An isoleucine just before the end of the target chain offers a binder a branched, oily side chain to gather around. It belongs to a surface antigen domain-containing protein from Hyphomicrobiales, at a site built mostly of strands and loops. Our binder is a nanobody, numbered sequentially along its chain rather than by an antibody scheme. All structures and binding outcomes here are computed; none has been measured.

Target: MTGRLTGGLVGDRSKSRAASETVSAAAAALYAAWQVDDLGRQLDDGDRRLAAEADFVALETGGAGIARDWHNPATGRHGQVTPGPAYAVNQYTCRDFVDAVVVDSRRETRRSTACRQPDGSWRPIS

Starting binder: DVQLQESGGGLVQAGGSLRLSCAASGSILSFGFLGWWRQAPGKEREFVARIIRGRPARLADSVKGRFTISIDSAENTLALQMNRLKPEDTAVYYCFAMNNGMYWGQGTQVTVSS

In silico complex, binder last:
Amino acid sequence: MTGRLTGGLVGDRSKSRAASETVSAAAAALYAAWQVDDLGRQLDDGDRRLAAEADFVALETGGAGIARDWHNPATGRHGQVTPGPAYAVNQYTCRDFVDAVVVDSRRETRRSTACRQPDGSWRPIS
Amino acid sequence: DVQLQESGGGLVQAGGSLRLSCAASGSILSFGFLGWWRQAPGKEREFVARIIRGRPARLADSVKGRFTISIDSAENTLALQMNRLKPEDTAVYYCFAMNNGMYWGQGTQVTVSS
């Protein structure tokens, strides 16, 4: 999955949410974690999907300390994810990361860890 | 496969101490990532402490200065020393270990009474 998103993105720009759904399969475990998280419960499903996609991109391609934003125009909610340095655990690559979400004008944060799986997805611990 | 068994939980008064242990079915030193999480009633499971091979231990801010995580080579266990316990530390504590897979223990209850 790419930040430029598929060299094969041909004639389907109107499906940016469909492209998000393709990345959603790769971000499924991250999305599931948002659904049970106390901060994630303050969000709707669209917010959680966007946040999980941002988490995946940040973990997969983001530089340590470089924030990636997400914004849900339907709800006006937004947040950012900042990945930490990658480190090895046996054959896994793991990263800590911080999610921040603005809810009711308050900035809430969560610190998490995820590890890259052999299938290319990232699985959070917790 | 890998089985993790926590022990050492119980009821303790605020200000007291407990030591949790986590035994693995194989060598505890075979895991590159070892840690403790906890879950209080009605809350999500939260990080407490971890050891990653070759890196300094990390503890959650809420327990720094009170808890210590260590590997006990003689007993082949991961340990969590919990001092100056508070009622907010009441939770089920879970051992986590990772090598080729991710494994969780069944949990041990810690209850801190005021």

That isoleucine is the target's I125, and the binder's F33, W37, F96 and W104 lie against it. Nearby, the binder's CDR2 loop meets the target's Y87 and D96, while CDR3 runs past the target's Q91 and Y92. Each step changes binder residues in the best design so far and is compared with that design, initially the starting binder.

Would the binder be expected to bind better or worse after S30N/F33I?

Prediction: worse. In CDR1, S30 grazes the target's N90, and F33 rests on the target's V89 and I125. The variant cannot be placed with confidence. Isoleucine is still oily but may not fill the ring's space, although the two changes cannot be judged separately.

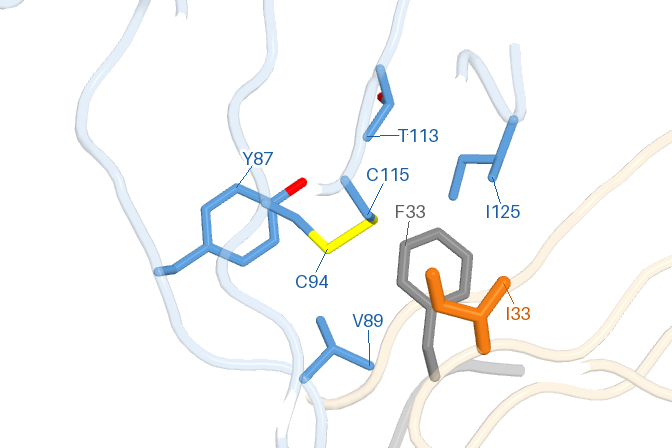
F33I near the target's V89 and I125, with the old side chain gray, the new one orange and target residues blue. Each close-up shows one of several predicted models, with close polar atoms joined by dashes; the text follows the consensus of the predictions, so the two can differ.

Compared with the best design so far, does I52D/N100F improve predicted binding?

Prediction: no, binding declines sharply. The binder's I52 leans on the target's Y87, while N100 hydrogen-bonds to the target's Q91 and, through the backbone, Y92. No reliable arrangement emerges afterward. Putting charge against an aromatic ring and removing a polar amide could both be costly.

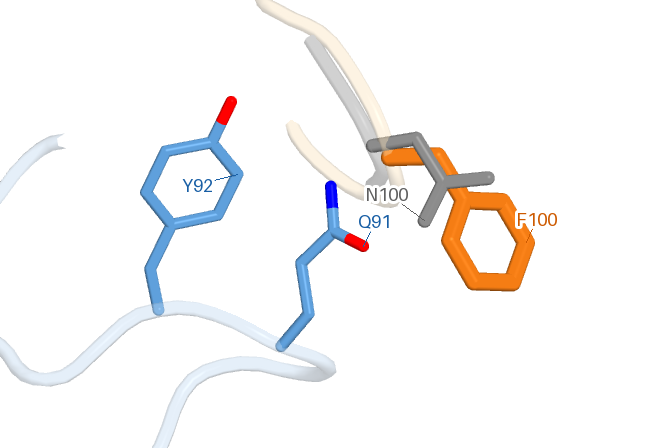
N100F beside the target's Q91 and Y92.

True or false: F96D/M102D strengthens modelled binding.

Prediction: false; binding gets weaker. In CDR3, F96 covers the target's I125, and M102 touches the target's C115 and R123. With aspartates there, the binder shifts: position 96 has no lasting partner, and position 102 meets the target's L5. The binder's F33 picks up the target's Y92, C94 and C115, but W37 leaves the target's I125 and E44 leaves its D37. Charge probably suits this largely oily patch poorly.

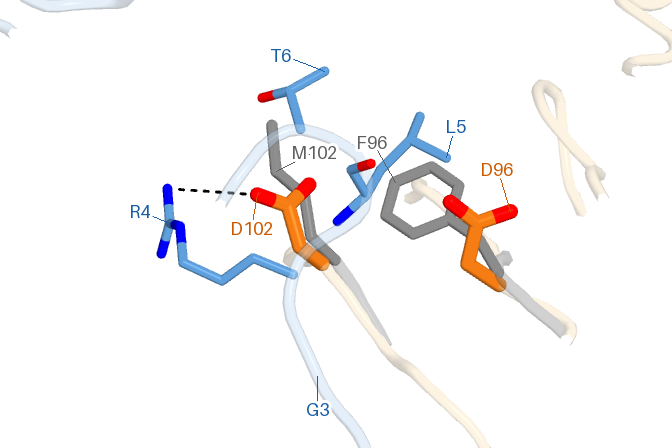
F96D/M102D near the target's G3, R4, L5 and T6, with the old binder laid onto the new pose.

Is G32Y/N100W/G101S predicted to outbind the best design so far?

Prediction: no, it underperforms badly. The binder's G32 skims the target's V89 and N90, and G101 skims the target's Y92, next to the hydrogen bonds of N100. The variant's position is left uncertain. Large rings may crowd loops that run this close to the target.

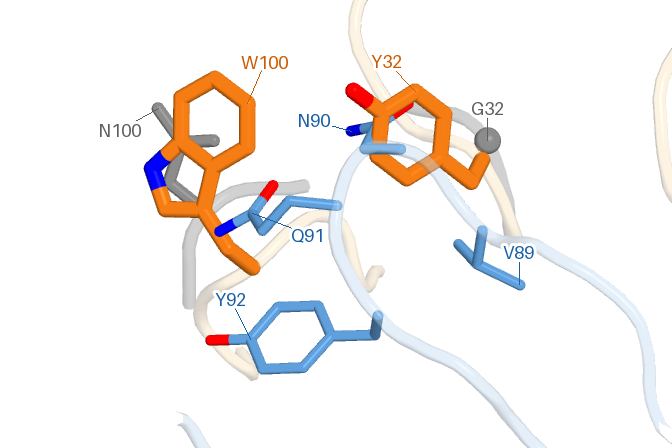
G32Y and N100W by the target's V89, N90, Q91 and Y92, with the variant laid onto the earlier pose.

So if we introduce F33H/R55Q, does predicted binding go down?

Prediction: yes, it drops steeply. Histidine puts a smaller, more polar ring where F33 meets the target's V89 and I125. Glutamine shortens the CDR2 side chain lying against the target's Y87. Either could loosen the fit, and no dependable complex results.

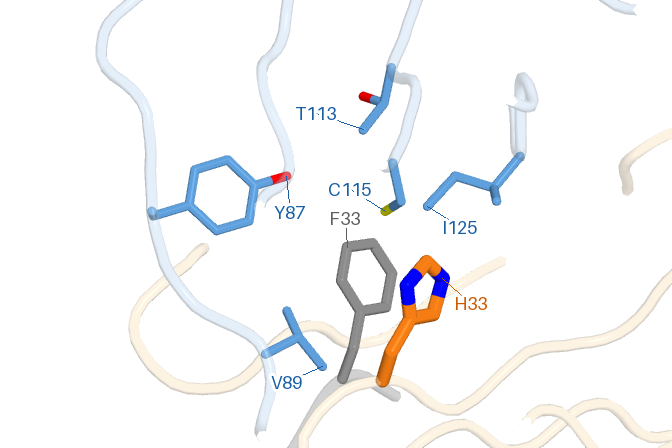
F33H among the target's Y87, V89 and I125.

Would modelled binding be better or worse after F33D/N99S?

Prediction: much worse. The binder's N99 only brushes the target's N90, Q91 and Y92, whereas F33 sits against oily side chains. The variant has no convincing placement. Burying an aspartate beside the target's V89 and I125 seems the likelier problem, since it would lose water without gaining a charged partner.

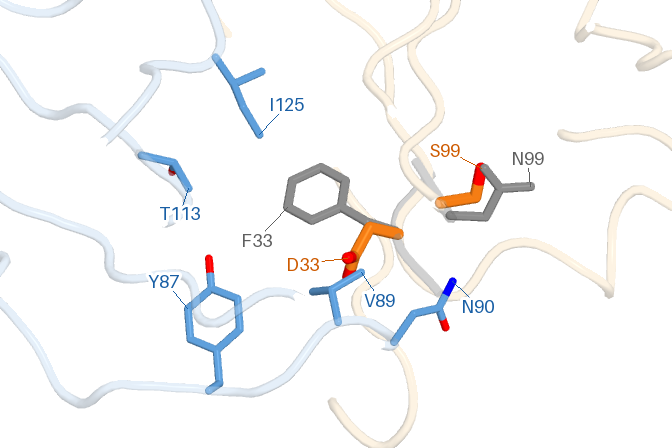
F33D/N99S near the target's V89, N90 and I125, with the variant laid onto the earlier pose.

Against the best design so far, does F33I/R50K improve predicted binding?

Prediction: no, binding declines greatly. Besides the ring at 33, this replaces the CDR2 arginine that forms a salt bridge with the target's D96. The binding geometry becomes unclear. The loss exceeds that of S30N/F33I, hinting that lysine keeps the charge but cannot match arginine's reach and broad hydrogen-bonding tip.

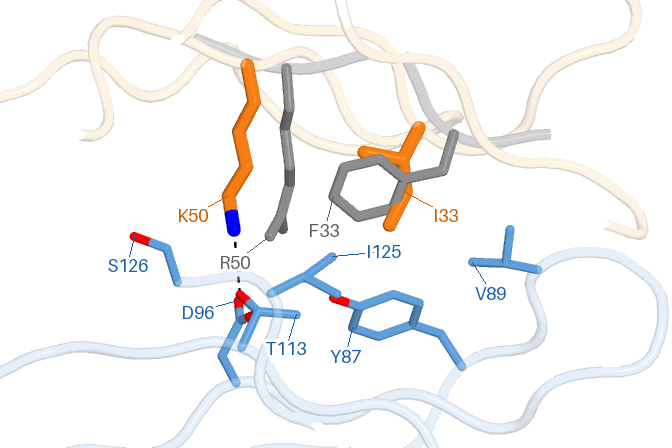
F33I/R50K near the target's V89, D96 and I125.

True or false: S30E/R50I/N100Y strengthens computed binding.

Prediction: false; binding gets far weaker. Isoleucine cannot continue R50's salt bridge to the target's D96, tyrosine replaces the amide bonded to the target's Q91, and glutamate adds charge near the target's N90. With no trustworthy structure, the blame cannot be divided.

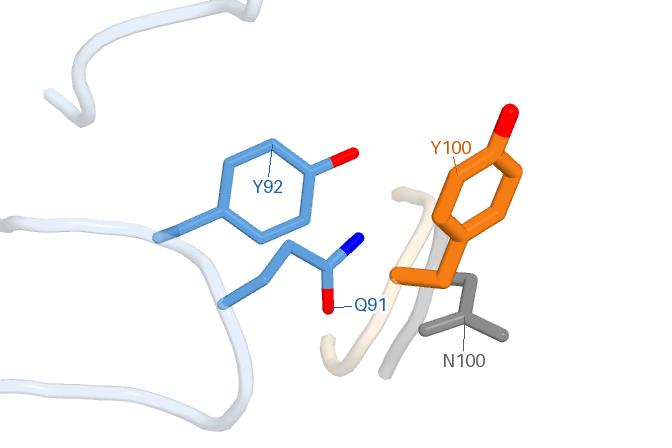
N100Y beside the target's Q91 and Y92, with the variant laid onto the earlier pose.

Does R50A/R58I/G101P outperform the best design so far in modelled binding?

Prediction: no, it falls far short. The binder's R50 and R58 both pair with the target's D96, though R58 also sits near the like-charged target R111. Both charges go, and proline restricts the CDR3 backbone beside the target's Y92. The variant finds no clear seat, and leaving that target aspartate unpaired may contribute.

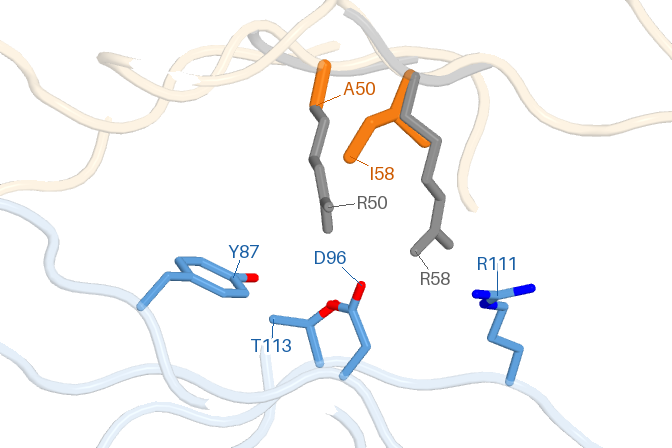
R50A and R58I near the target's Y87, D96 and R111, with the variant laid onto the earlier pose.

If we introduce G32R/R55I/R58H, does predicted binding go down?

Prediction: yes, it drops. The changes alter R55's contact with the target's Y87 and R58's pairing with the target's D96, and put a long side chain where G32 passes the target's V89 and N90. Crowding at 32 is one possible cause, but the new placement is too uncertain to tell.

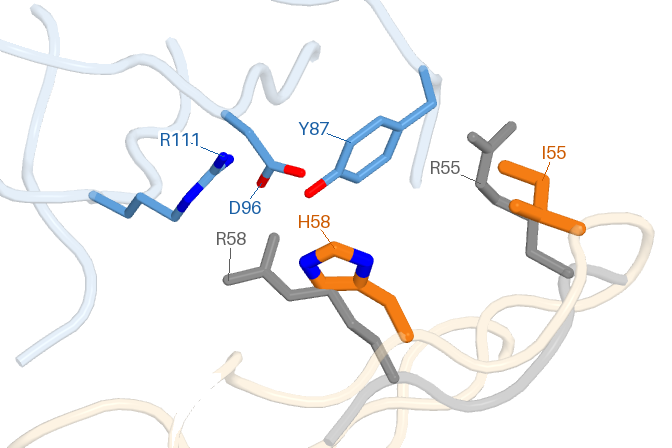
R55I and R58H near the target's Y87, D96 and R111.

Would the binder be expected to bind better or worse after G32E?

Prediction: far worse. This lone change is enough to leave the complex poorly defined. Glycine barely meets the target's V89 and N90, so its value probably lies in taking up little room or letting CDR1 bend. A light contact need not mean a free position.

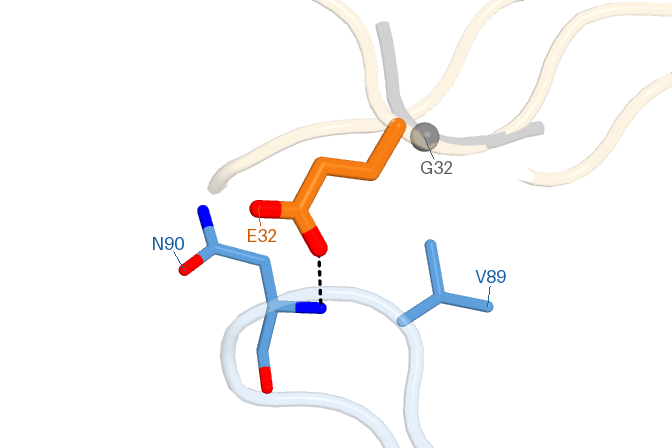
G32E beside the target's V89 and N90.

Compared with the best design so far, does G32D/R50D improve modelled binding?

Prediction: no, binding declines heavily. Position 32 again gains a side chain near the target's V89 and N90, while position 50 turns from a partner for the target's D96 into a like charge. Crowding and repulsion are both plausible, and no firm placement is found.

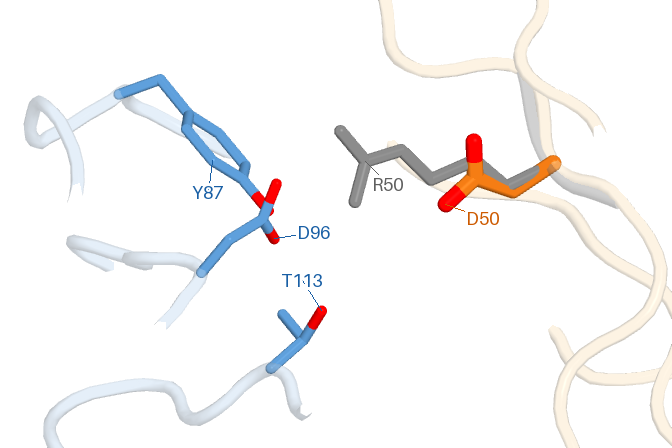
R50D near the target's Y87, D96 and T113, with the variant laid onto the earlier pose.

True or false: N100R strengthens predicted binding.

Prediction: false; binding gets weaker. Asparagine hydrogen-bonds to the target's Q91 and makes a backbone bond with the target's Y92, while the arginine variant cannot be positioned reliably. Arginine is polar too, so this isolated change suggests that compact size matters here.

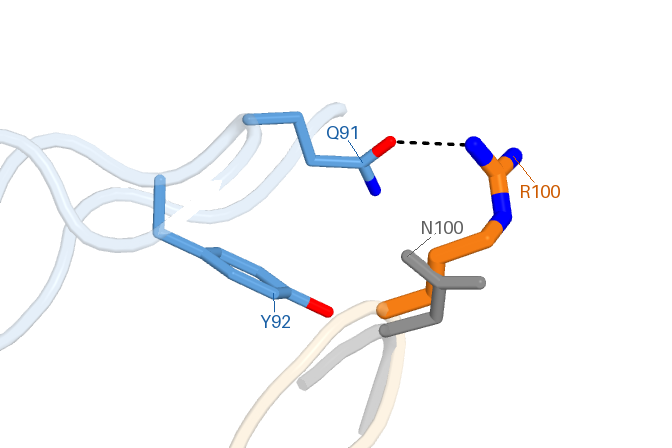
N100R beside the target's Q91 and Y92.

Is A57I/N99L expected to outbind the best design so far?

Prediction: yes, it outperforms by a wide margin, and both changes are kept. Position 57 in CDR2 has no stable target contact before or after, and L99 brushes the target's N90, Q91 and Y92 just as asparagine did. The gains appear elsewhere: the binder's S30 and G32 form backbone hydrogen bonds with the target's N90, and G101 forms one with the target's Y92. The new side chains may settle the loops into shape, though neither can be credited alone.

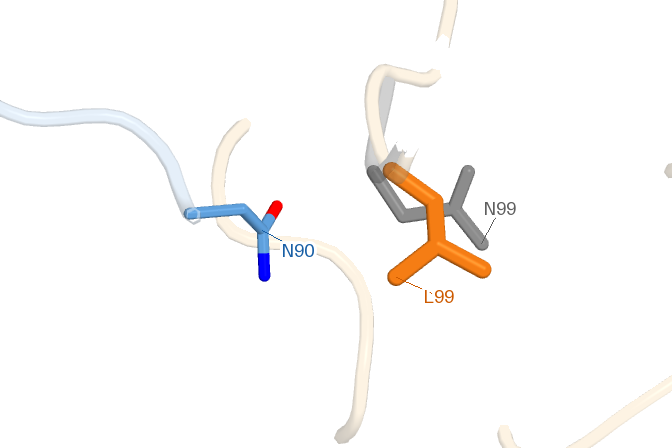
N99L near the target's N90.

So if we introduce I52V, does modelled binding go down?

Prediction: no, it goes up, and the change is carried forward. Valine still rests on the target's Y87. The binder's R50 now hydrogen-bonds to that tyrosine, and W104 reaches the target's S126. Trimming one carbon may let the binder seat more snugly while keeping the contact nonpolar.

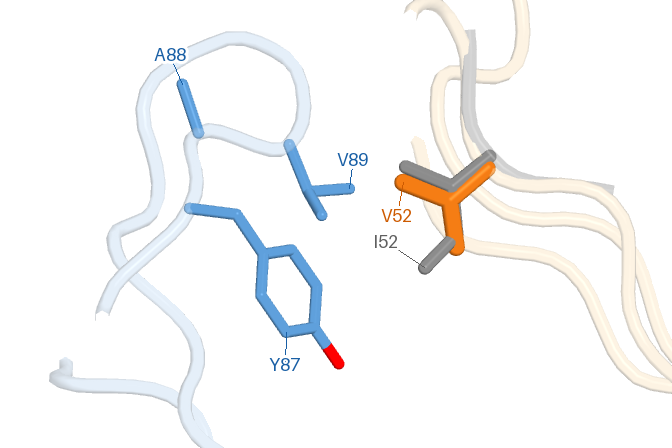
I52V beside the target's Y87, A88 and V89.

Would predicted binding be better or worse after S30D/R53K/R58G?

Prediction: better, so all three changes are kept. The binder's D30 retains the backbone hydrogen bond to the target's N90, while K53 gives up a faint contact with that residue. Glycine at 58 abandons a salt bridge with the target's D96, but also ends close contact with the target's positive R111. Relieving that repulsion may outweigh the lost bridge, as R50 still pairs with the aspartate, though no change is isolated.

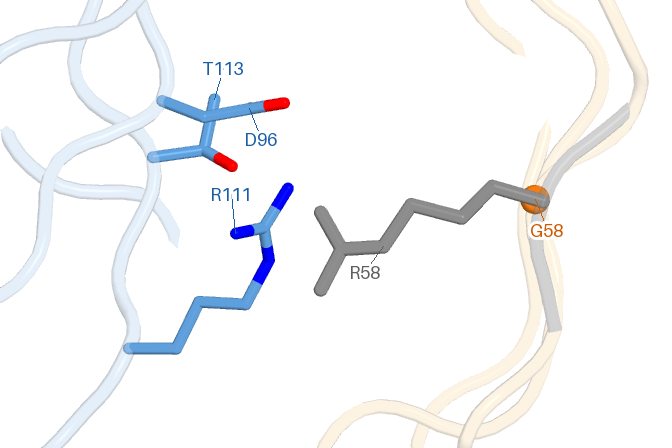
R58G near the target's D96, R111 and T113.

Against the best design so far, does D30S/R50E/V52D improve computed binding?

Prediction: no, binding declines sharply. Position 30 returns to serine, which has already supported the backbone bond to the target's N90. Glutamate replaces an arginine now bonded to the target's Y87, T113 and D96, and aspartate replaces the valine against the target's Y87. The variant has no credible placement, probably because these negative charges face an acidic and aromatic surface.

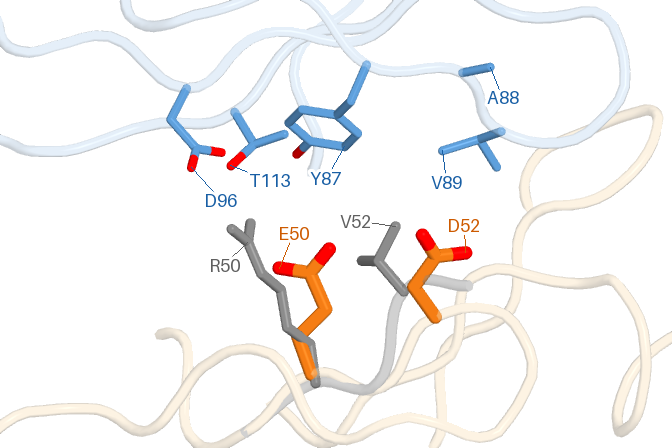
R50E/V52D near the target's Y87, D96 and T113, with the variant laid onto the earlier pose.

The best design overall carries S30D/I52V/R53K/A57I/R58G/N99L. It is predicted to bind far better than the starting binder, with a confidently modelled interface.

Final binder: DVQLQESGGGLVQAGGSLRLSCAASGSILDFGFLGWWRQAPGKEREFVARIVKGRPIGLADSVKGRFTISIDSAENTLALQMNRLKPEDTAVYYCFAMLNGMYWGQGTQVTVSS

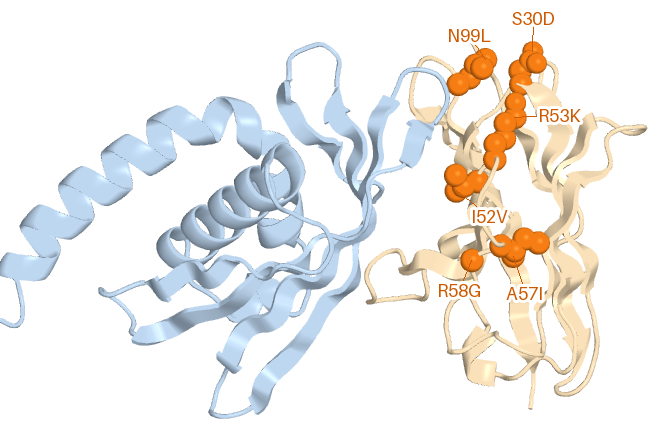
The whole final complex, with the target pale blue, the binder pale orange and side chains that differ from the start as orange spheres.

The predictions favor a nonpolar cover for the target's V89, C115 and I125, supplied by the binder's aromatic F33, W37, F96 and W104 and its flexible M98 and M102. They favor arginine at binder position 50 to engage the target's D96, Y87 and T113, with a small, oily valine at 52 against that tyrosine. The binder's R58 appears dispensable.

Along the target's N90 to Y92, the predictions favor backbone hydrogen bonds from binder positions 30, 32, 100 and 101, with glycine at 32 and 101 and a compact asparagine at 100. Isoleucine at 57 and leucine at 99, tested only together, appear to support this fit indirectly. The clearest changes to avoid are glutamate at 32 and arginine at 100. Combined changes also argue against other side chains at 32, rings at 100, replacing F33 or R50, and negative charge at 52, 96 or 102.